Substitutions in an antibody against a regulator of ribonuclease activity B domain

A tyrosine sits in a loop near the end of the target, a regulator of ribonuclease activity B domain-containing protein. Together with several strands and a helix, it forms the site for an antibody Fv. Every structure and binding outcome here is computed, and none has been measured.

Target: MIIDEKSTSDVLKQYQELGFDLTKPMIIEFFIGGSQKNLQSIESQLISYRQDFQISIEQDEFGEMWTCYCSVNIVPSLENILAIETTLFGIAQKNDCNYEGFGSYGN

Starting antibody: VH: QITLKESGPTLVKPTQTLTLTCTVSGFYLSAKAINWIRQPPGKALEWLGVIDLNDEKDYNAAFMSRLTITKDNSKNQVVLTMNNMDPVDTATYYCARERMGLFGGAFLYWGQGTLVTVSS VL: DIQMTQSPSSLSASVGDRVTITCKASQDIHTLLAWYQQKPGKAPKLLIYDATSRQTGVPDRFSGSGYGTDFTFTISSLQPEDIATYFCQQYLSSPPTFGQGTKLEIK

A model of the two together, with the target as the first chain:
Amino acid sequence: MIIDEKSTSDVLKQYQELGFDLTKPMIIEFFIGGSQKNLQSIESQLISYRQDFQISIEQDEFGEMWTCYCSVNIVPSLENILAIETTLFGIAQKNDCNYEGFGSYGN
Amino acid sequence: QITLKESGPTLVKPTQTLTLTCTVSGFYLSAKAINWIRQPPGKALEWLGVIDLNDEKDYNAAFMSRLTITKDNSKNQVVLTMNNMDPVDTATYYCARERMGLFGGAFLYWGQGTLVTVSS
Amino acid sequence: DIQMTQSPSSLSASVGDRVTITCKASQDIHTLLAWYQQKPGKAPKLLIYDATSRQTGVPDRFSGSGYGTDFTFTISSLQPEDIATYFCQQYLSSPPTFGQGTKLEIK
């Protein structure tokens, strides 16, 4: 996966169209896929990058895939989201993991 | 393996306070929101409220005057407290976690539910 | 609150039949609609999210369509194990709200 400014901008536009208030902090959840071992090995680096990350490493319902969820409460400007995506992509690449995107519950 | 399980009393007298506990495993409660949803016998599901990863709560306006949701991340527990129970509050109570993707809000993970009967 | 109205309330069909259930939202919810199956004494099972996306592990005979206020759930060829109550849920705005359900029986 490559970090694509247009793709991220399009997601934020979809949030606006749904009525989310992007001028206020929202919980944004970033996804990193990988093996359990590799995901556990980067957990301290993720926390060092952002102390406000709340992290959950989970196996999917079929027991096949592992995902690290990195959640933060932030104003979801394009600049803020891209900065995090770029950093998480770099961390994931260096550690045989895959940055997989982000999502939100809304507000 | 992600699991949620509701526990607490199954019989409550009118006017009493109901306390239910949702015990979770397979994920970090500090990073995920937990919802409470109930279903009166033979009726539609009713969302009660949610507590998020920052301990922020959102309650259904119909119940907010008597509803409190709290959690203890170290115990993997989320607690529902509902005051002044009435026979119309008889229902199966579920805790649930949302499916996550670009848009959250559909409920993928459910506890098995616990039937609470409110009767004198 | 957004009201969700299903029809029909109950339905009888034979094995192999195509089954269609509709759900109407009282206002535009875009695609933020889920369909659930619930068997007696069990928790709901998520079948369809985002109006059209099938949850992992759900058979391909189950499908959803629609946008805005009018949504359709289809079982392409009814199986005996599909006896259950089916209901929709919107998740555009708080509180999330559920349809009253459609009880499906086999003739």
């Amino acid at each position: 996966m490559i970090i694509d400014e247009k793709s991220t901008s399009d997601v934020l536009k979809q949030y606006q169209e749904l009525g989310f208030d992007l001028t206020k902090p929202m919980i944004i959840e970033f996804f990193i896929g990988g093996s359990q071992k590799n995901l556990q090995s980067i957990e301290s680096q993720l926390i060092s990058y952002r102390q406000d990350f709340q992290i959950s490493i989970e196996q999917d319902e079929f027991g096949e895939m592992w995902t690290c969820y990195c959640s933060v409460n932030i104003v979801p400007s394009l600049e803020n989201i891209l900065a995090i995506e770029t950093t998480l992509f770099g961390i994931a690449q260096k550690n045989d993991c895959n940055y997989e995107g982000f999502g939100s519950y809304g507000n | 393996q992600i699991t949620l399980k509701e526990s607490g009393p199954t019989l409550v007298k009118p006017t009493q306070t109901l306390t239910l506990t949702c015990t979770v495993s397979g994920f970090y409660l500090s990073a995920k929101a937990i919802n409470w949803i109930r279903q009166p016998p033979g009726k539609a599901l009713e969302w009660l409220g949610v507590i998020d990863l920052n301990d922020e709560k959102d309650y259904n306006a119909a119940f907010m005057s008597r509803l409190t949701i709290t959690k203890d991340n170290s115990k993997n527990q989320v607690v529902l407290t509902m005051n002044n129970m009435d026979p119309v509050d008889t229902a199966t109570y579920y805790c649930a976690r949302e499916r996550m993707g670009l848009f959250g809000g559909a409920f993928l993970y459910w506890g098995q539910g616990t039937l609470v009967t409110v009767s004198s | 609150d957004i009201q969700m109205t299903q029809s029909p309330s109950s339905l009888s069909a034979s094995v192999g039949d195509r089954v269609t259930i509709t759900c109407k939202a009282s206002q535009d919810i875009h695609t933020l609609l889920a369909w659930y199956q619930q068997k007696p004494g069990k928790a709901p099972k998520l079948l369809i999210y985002d109006a059209t996306s099938r949850q992992t592990g759900v058979p391909d005979r189950f499908s959803g369509s629609g946008y805005g206020t009018d949504f359709t759930f289809t079982i392409s060829s009814l199986q005996p194990e599909d006896i259950a109550t089916y209901f929709c849920q919107q998740y555009l705005s708080s509180p999330p709200t559920f349809g009253q359900g459609t009880k499906l029986e086999i003739k």

Numbering is sequential along each chain. Each step is compared with the parent, the best design so far, and its substitutions are dropped unless stated otherwise.

1. Heavy-chain L108 grazes target E61, and light-chain L92 rests against target L18. Does L to E at position 108, with L to K at position 92, improve affinity? Prediction: no, far poorer affinity. No reliable pose emerges. Both substitutions put charge in place of a hydrophobic side chain, and either could be responsible.

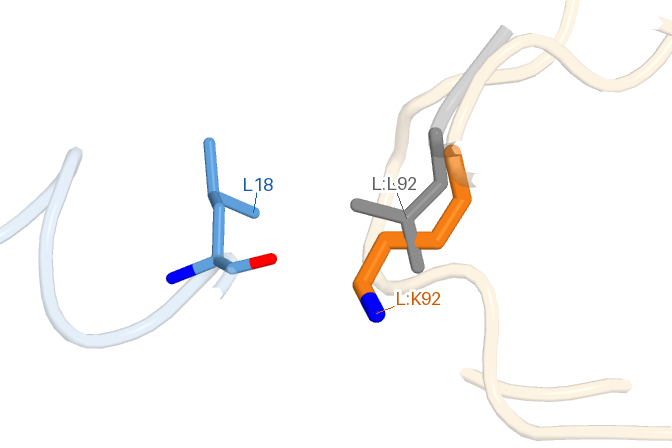
Light-chain L to K at position 92 is overlaid on the parent's pose, with the old side chain gray, the new one orange and target L18 blue. In every panel, a dashed line is a polar contact in that particular model; only those that persist from model to model count as bonds in the text.

2. Heavy-chain Y28, in CDR-H1, lies against target I55 and S56, with a backbone hydrogen bond to S56. Is Y to W at position 28 affinity-enhancing, affinity-reducing or neutral? Prediction: strongly affinity-reducing. The binding geometry becomes uncertain. The larger ring may fit poorly beside this strand.

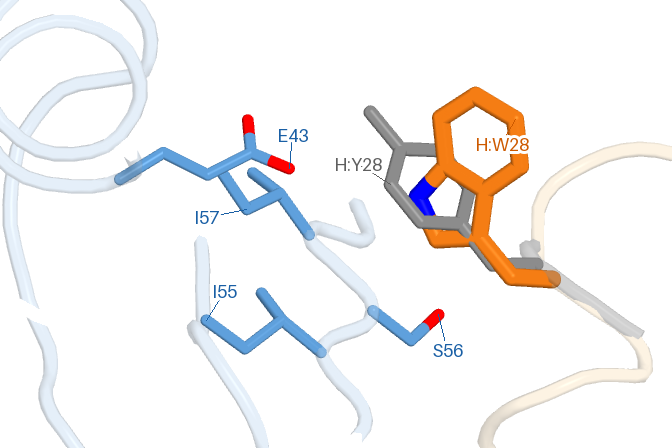
Heavy-chain Y to W at position 28 is overlaid on the parent's pose near target I55, S56 and I57.

3. While heavy-chain Y28 meets that strand, heavy-chain N54 brushes target I27 and N73. With Y to T at position 28 and N to D at position 54, is the antibody less sticky? Prediction: yes, much less sticky. There is no dependable pose, and the lost ring cannot be separated from the added charge.

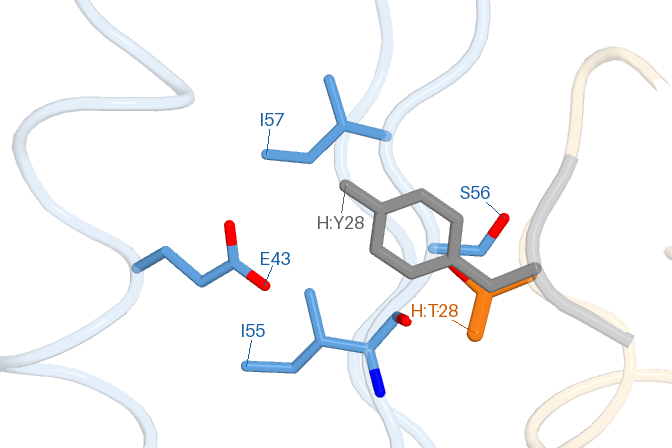
Heavy-chain Y to T at position 28 is overlaid on the parent's pose near target I55, S56 and I57.

4. Heavy-chain L102, in CDR-H3, touches target V11 and makes backbone hydrogen bonds with Y15 and S104. Does L to P at position 102 improve affinity? Prediction: no, far poorer affinity. The antibody cannot be placed with confidence. Proline restricts the backbone and lacks an amide hydrogen, which probably upsets this bonding.

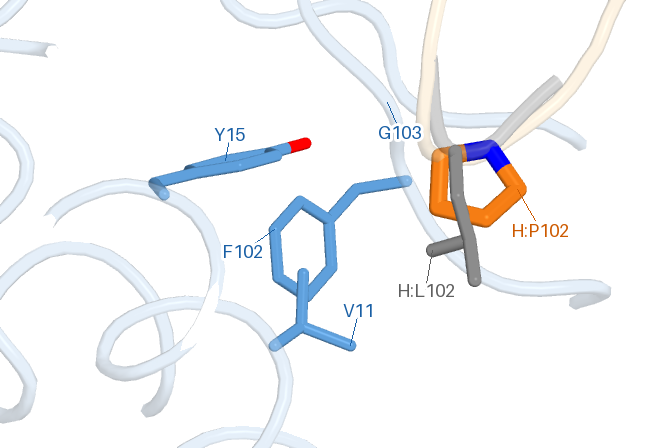
Heavy-chain L to P at position 102 appears with target V11 and Y15.

5. Heavy-chain M100 nestles among target E29, F31 and G103 through Y105. Does M to R at position 100 enhance affinity, reduce it or leave it unchanged? Prediction: greatly reduced affinity. Arginine keeps only F31. The pose shifts, and heavy-chain F27 and Y28 lose strand contacts, including the bond to target S56. The long, charged side chain may be hard to accommodate.

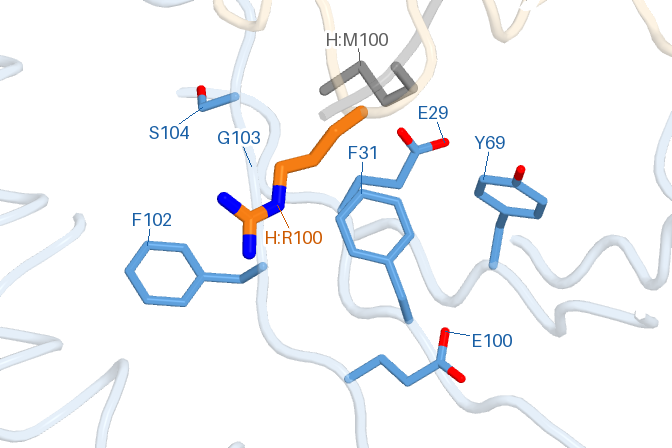
Heavy-chain M to R at position 100 appears with target E29, F31 and Y69.

6. Heavy-chain L108, in CDR-H3, only just reaches target E61. Does L to S at position 108 make the antibody less sticky? Prediction: yes, much less sticky. No clear pose results. So faint a contact does not explain the loss, though leucine may support the loop's shape.

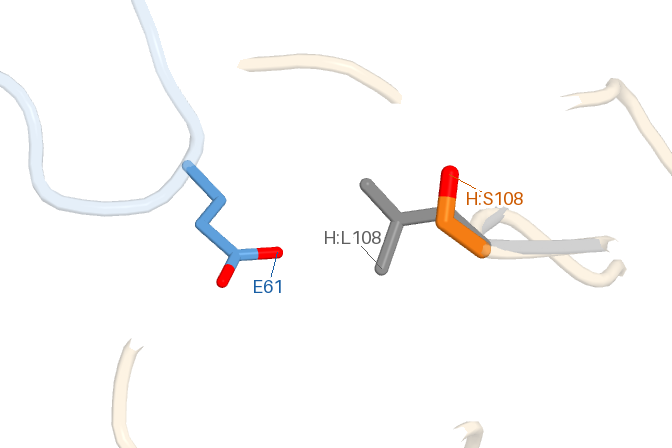
Heavy-chain L to S at position 108 is overlaid on the parent's pose near target E61.

7. Light-chain T31, in CDR-L1, has no consistent target contact. Does T to F at position 31 improve affinity? Prediction: yes, better affinity. Phenylalanine reaches target L18, probably helping neighboring light-chain residues shield that hydrophobic helix side chain from water. This variant becomes the parent.

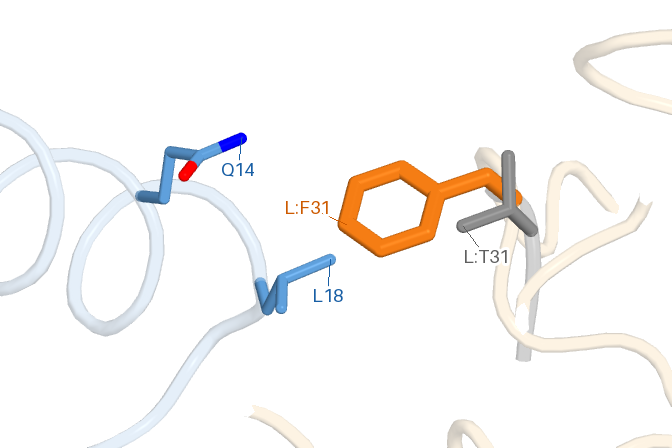
Light-chain T to F at position 31 appears with target Q14 and L18.

8. Heavy-chain Y28 contacts target I55 and S56, and heavy-chain L53 covers target I27 and Q54. Is Y to F at position 28, with L to S at position 53, affinity-enhancing, affinity-reducing or neutral? Prediction: strongly affinity-reducing. The pose is unreliable. Serine may leave I27 uncovered, but the missing tyrosine hydroxyl could also matter.

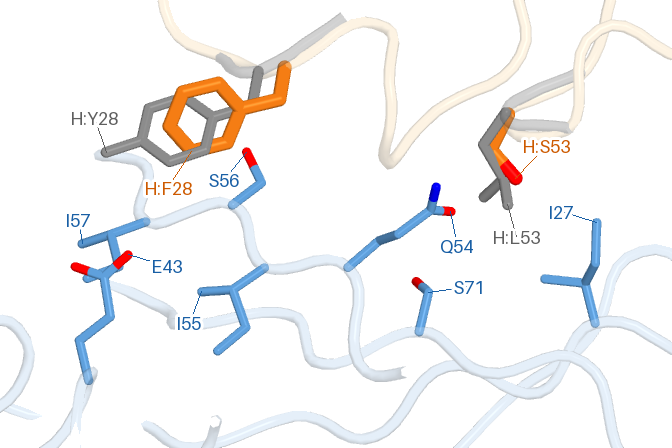
Heavy-chain Y to F at position 28 and L to S at position 53 are overlaid on the parent's pose near target I27, Q54 and S56.

9. Heavy-chain E98 lies against target Y105, and heavy-chain M100 touches target E29, F31, Y69 and Y105. With E to M at position 98 and M to S at position 100, is the antibody less sticky? Prediction: yes, much less sticky. Serine hydrogen-bonds to E29, but position 98 loses Y105. The pose shifts, creating some contacts while heavy-chain F27 and Y28 lose others along the strand. That exchange may be costly, though neither substitution is tested alone.

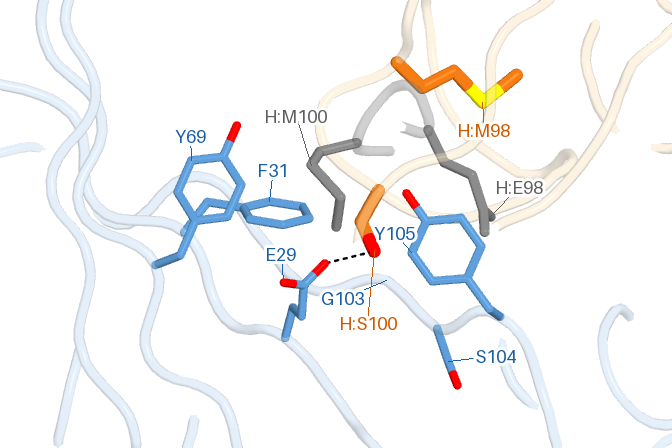
Heavy-chain E to M at position 98 and M to S at position 100 appear with target E29, F31 and Y105.

10. Light-chain H30 leans on target L18. Does H to G at position 30 improve affinity? Prediction: no, far poorer affinity. No trustworthy pose remains. Glycine removes the contacting side chain and may also loosen CDR-L1.

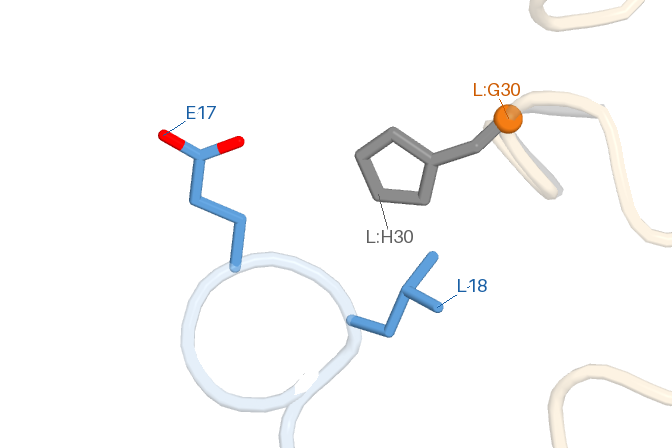
Light-chain H to G at position 30 is overlaid on the parent's pose near target E17 and L18.

11. Heavy-chain E98 contacts target Y105. Does E to V at position 98 enhance affinity, reduce it or leave it unchanged? Prediction: greatly reduced affinity. The antibody's placement is uncertain. Short, branched valine may lack the reach or polarity this position needs.

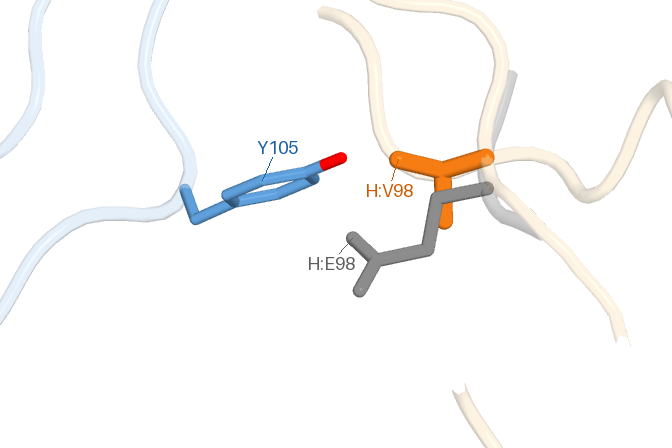
Heavy-chain E to V at position 98 appears with target Y105.

12. Heavy-chain M100 sits among target E29, F31, Y69 and Y105. Does M to F at position 100 make the antibody less sticky? Prediction: yes, much less sticky. No convincing pose emerges. Despite the aromatic neighbors, a rigid ring may be too bulky here.

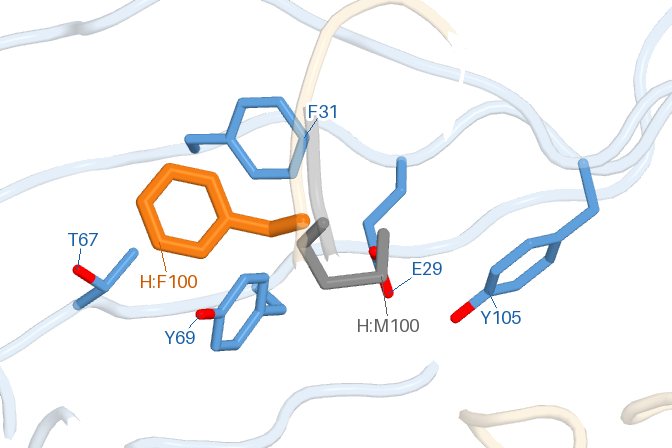
Heavy-chain M to F at position 100 appears with target E29, F31, Y69 and Y105.

13. Heavy-chain G104 shares a backbone-to-backbone hydrogen bond with target S104. Does G to M at position 104 improve affinity? Prediction: yes, better affinity. Methionine keeps the bond and settles against target E29, F31 and G103 through Y105, probably filling spare space. Heavy-chain A33 gains contact with Y105, while heavy-chain Y28 and M100 lose target I55 and E29, respectively. The substitution is carried forward.

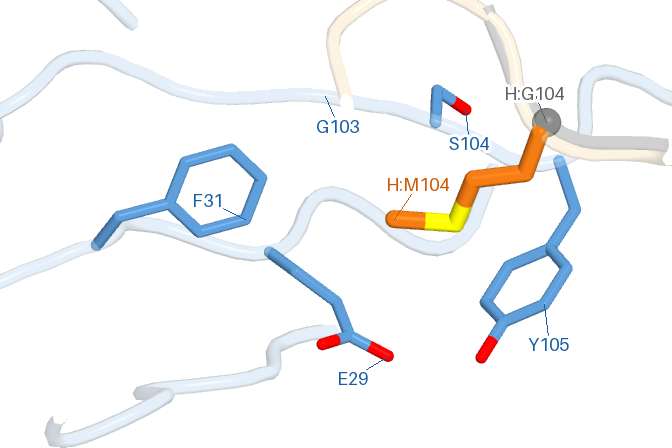
Heavy-chain G to M at position 104 appears with target E29, F31, S104 and Y105.

14. Heavy-chain E98 still rests against target Y105. Is E to F at position 98 affinity-enhancing, affinity-reducing or neutral? Prediction: strongly affinity-reducing. The pose cannot be trusted. Hydrophobic replacements of different sizes fare badly here, suggesting that glutamate's charge or polarity matters.

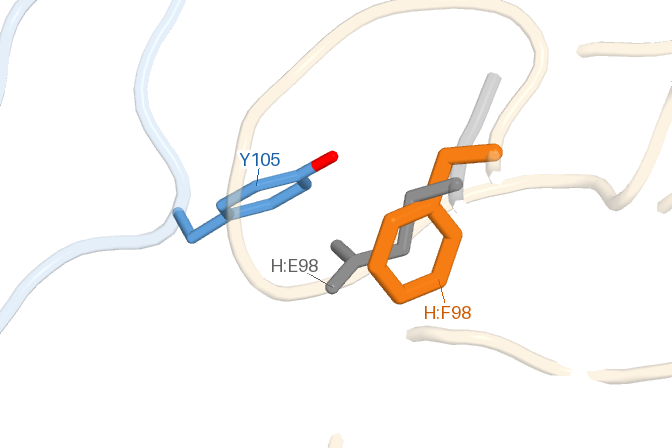
Heavy-chain E to F at position 98 appears with target Y105.

15. Heavy-chain Y28 touches and hydrogen-bonds to target S56, while heavy-chain M100 meets target F31 and Y69. With Y to K at position 28 and M to S at position 100, is the antibody less sticky? Prediction: no, stickier. Lysine preserves the S56 contacts, and serine touches Y69 and hydrogen-bonds to target E29. Heavy-chain S30 gains a hydrogen bond to target Q54 and heavy-chain A31 reaches target I55. Heavy-chain K32 loses a salt bridge to target E58, and heavy-chain M104 loses F31. Serine may suit this parent because, unlike in step 9, heavy-chain E98 and M104 are present, but neither substitution earns sole credit. Both are carried forward.

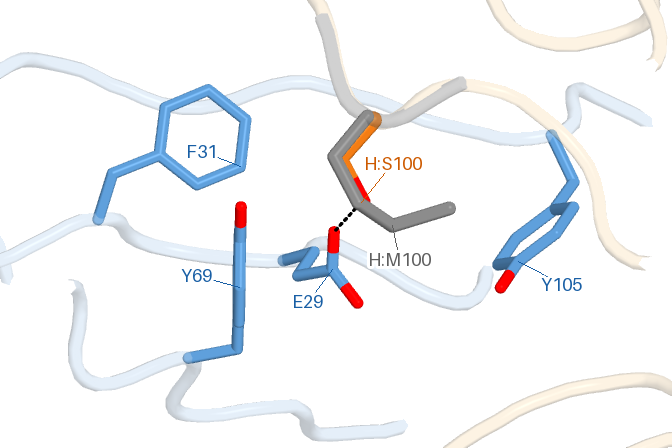
Heavy-chain M to S at position 100 appears with target E29, F31, Y69 and Y105.

16. Light-chain T52, in CDR-L2, makes no lasting target contact. Does T to D at position 52 improve affinity? Prediction: no, about equal affinity. Aspartate does not engage the target either, which probably explains the tie. The parent stays.

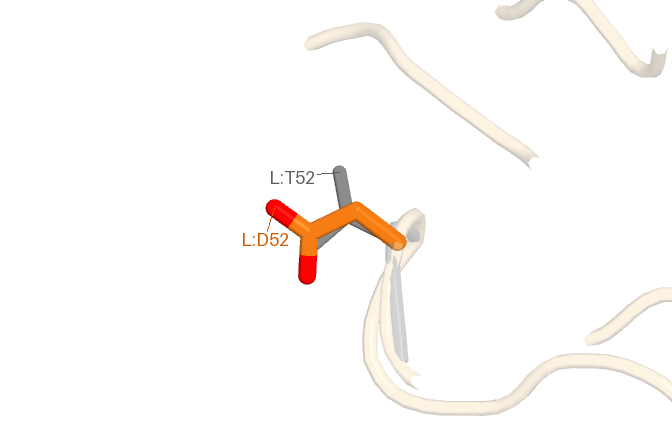
Light-chain T to D at position 52 appears with no target residue near enough to draw.

The best design comes from step 15 and is predicted to bind far better than the start. It carries light-chain F31 and heavy-chain K28, S100 and M104.

Final antibody: VH: QITLKESGPTLVKPTQTLTLTCTVSGFKLSAKAINWIRQPPGKALEWLGVIDLNDEKDYNAAFMSRLTITKDNSKNQVVLTMNNMDPVDTATYYCARERSGLFMGAFLYWGQGTLVTVSS VL: DIQMTQSPSSLSASVGDRVTITCKASQDIHFLLAWYQQKPGKAPKLLIYDATSRQTGVPDRFSGSGYGTDFTFTISSLQPEDIATYFCQQYLSSPPTFGQGTKLEIK

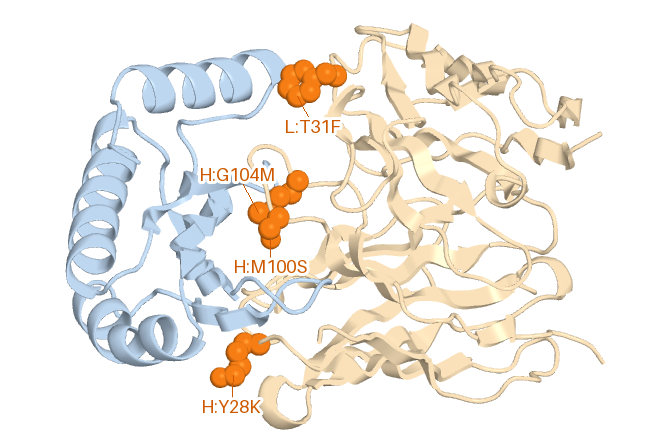
The final complex shows the target in pale blue and the antibody in pale orange, with side chains that differ from the start as orange spheres.

On the target's helix, the predictions favor aromatic and hydrophobic cover for L18, supplied by light-chain H30, F31, L32 and L92 and heavy-chain F103. Around target S104 and Y105, they favor backbone hydrogen bonds from heavy-chain L102 and M104, the added packing of that methionine, and glutamate at heavy-chain position 98.

Along the strands, the favored design pairs target E29 with heavy-chain K32 and a small, polar S100, and target E58 with heavy-chain R97. Heavy-chain L53 covers target I27, and heavy-chain K28 keeps the backbone bond to target S56 without needing a ring.

In the heavy chain, the predictions argue against tryptophan at 28, hydrophobic residues at 98, arginine or phenylalanine at 100, proline at 102 and polar replacements for L108. In the light chain, they disfavor glycine at 30.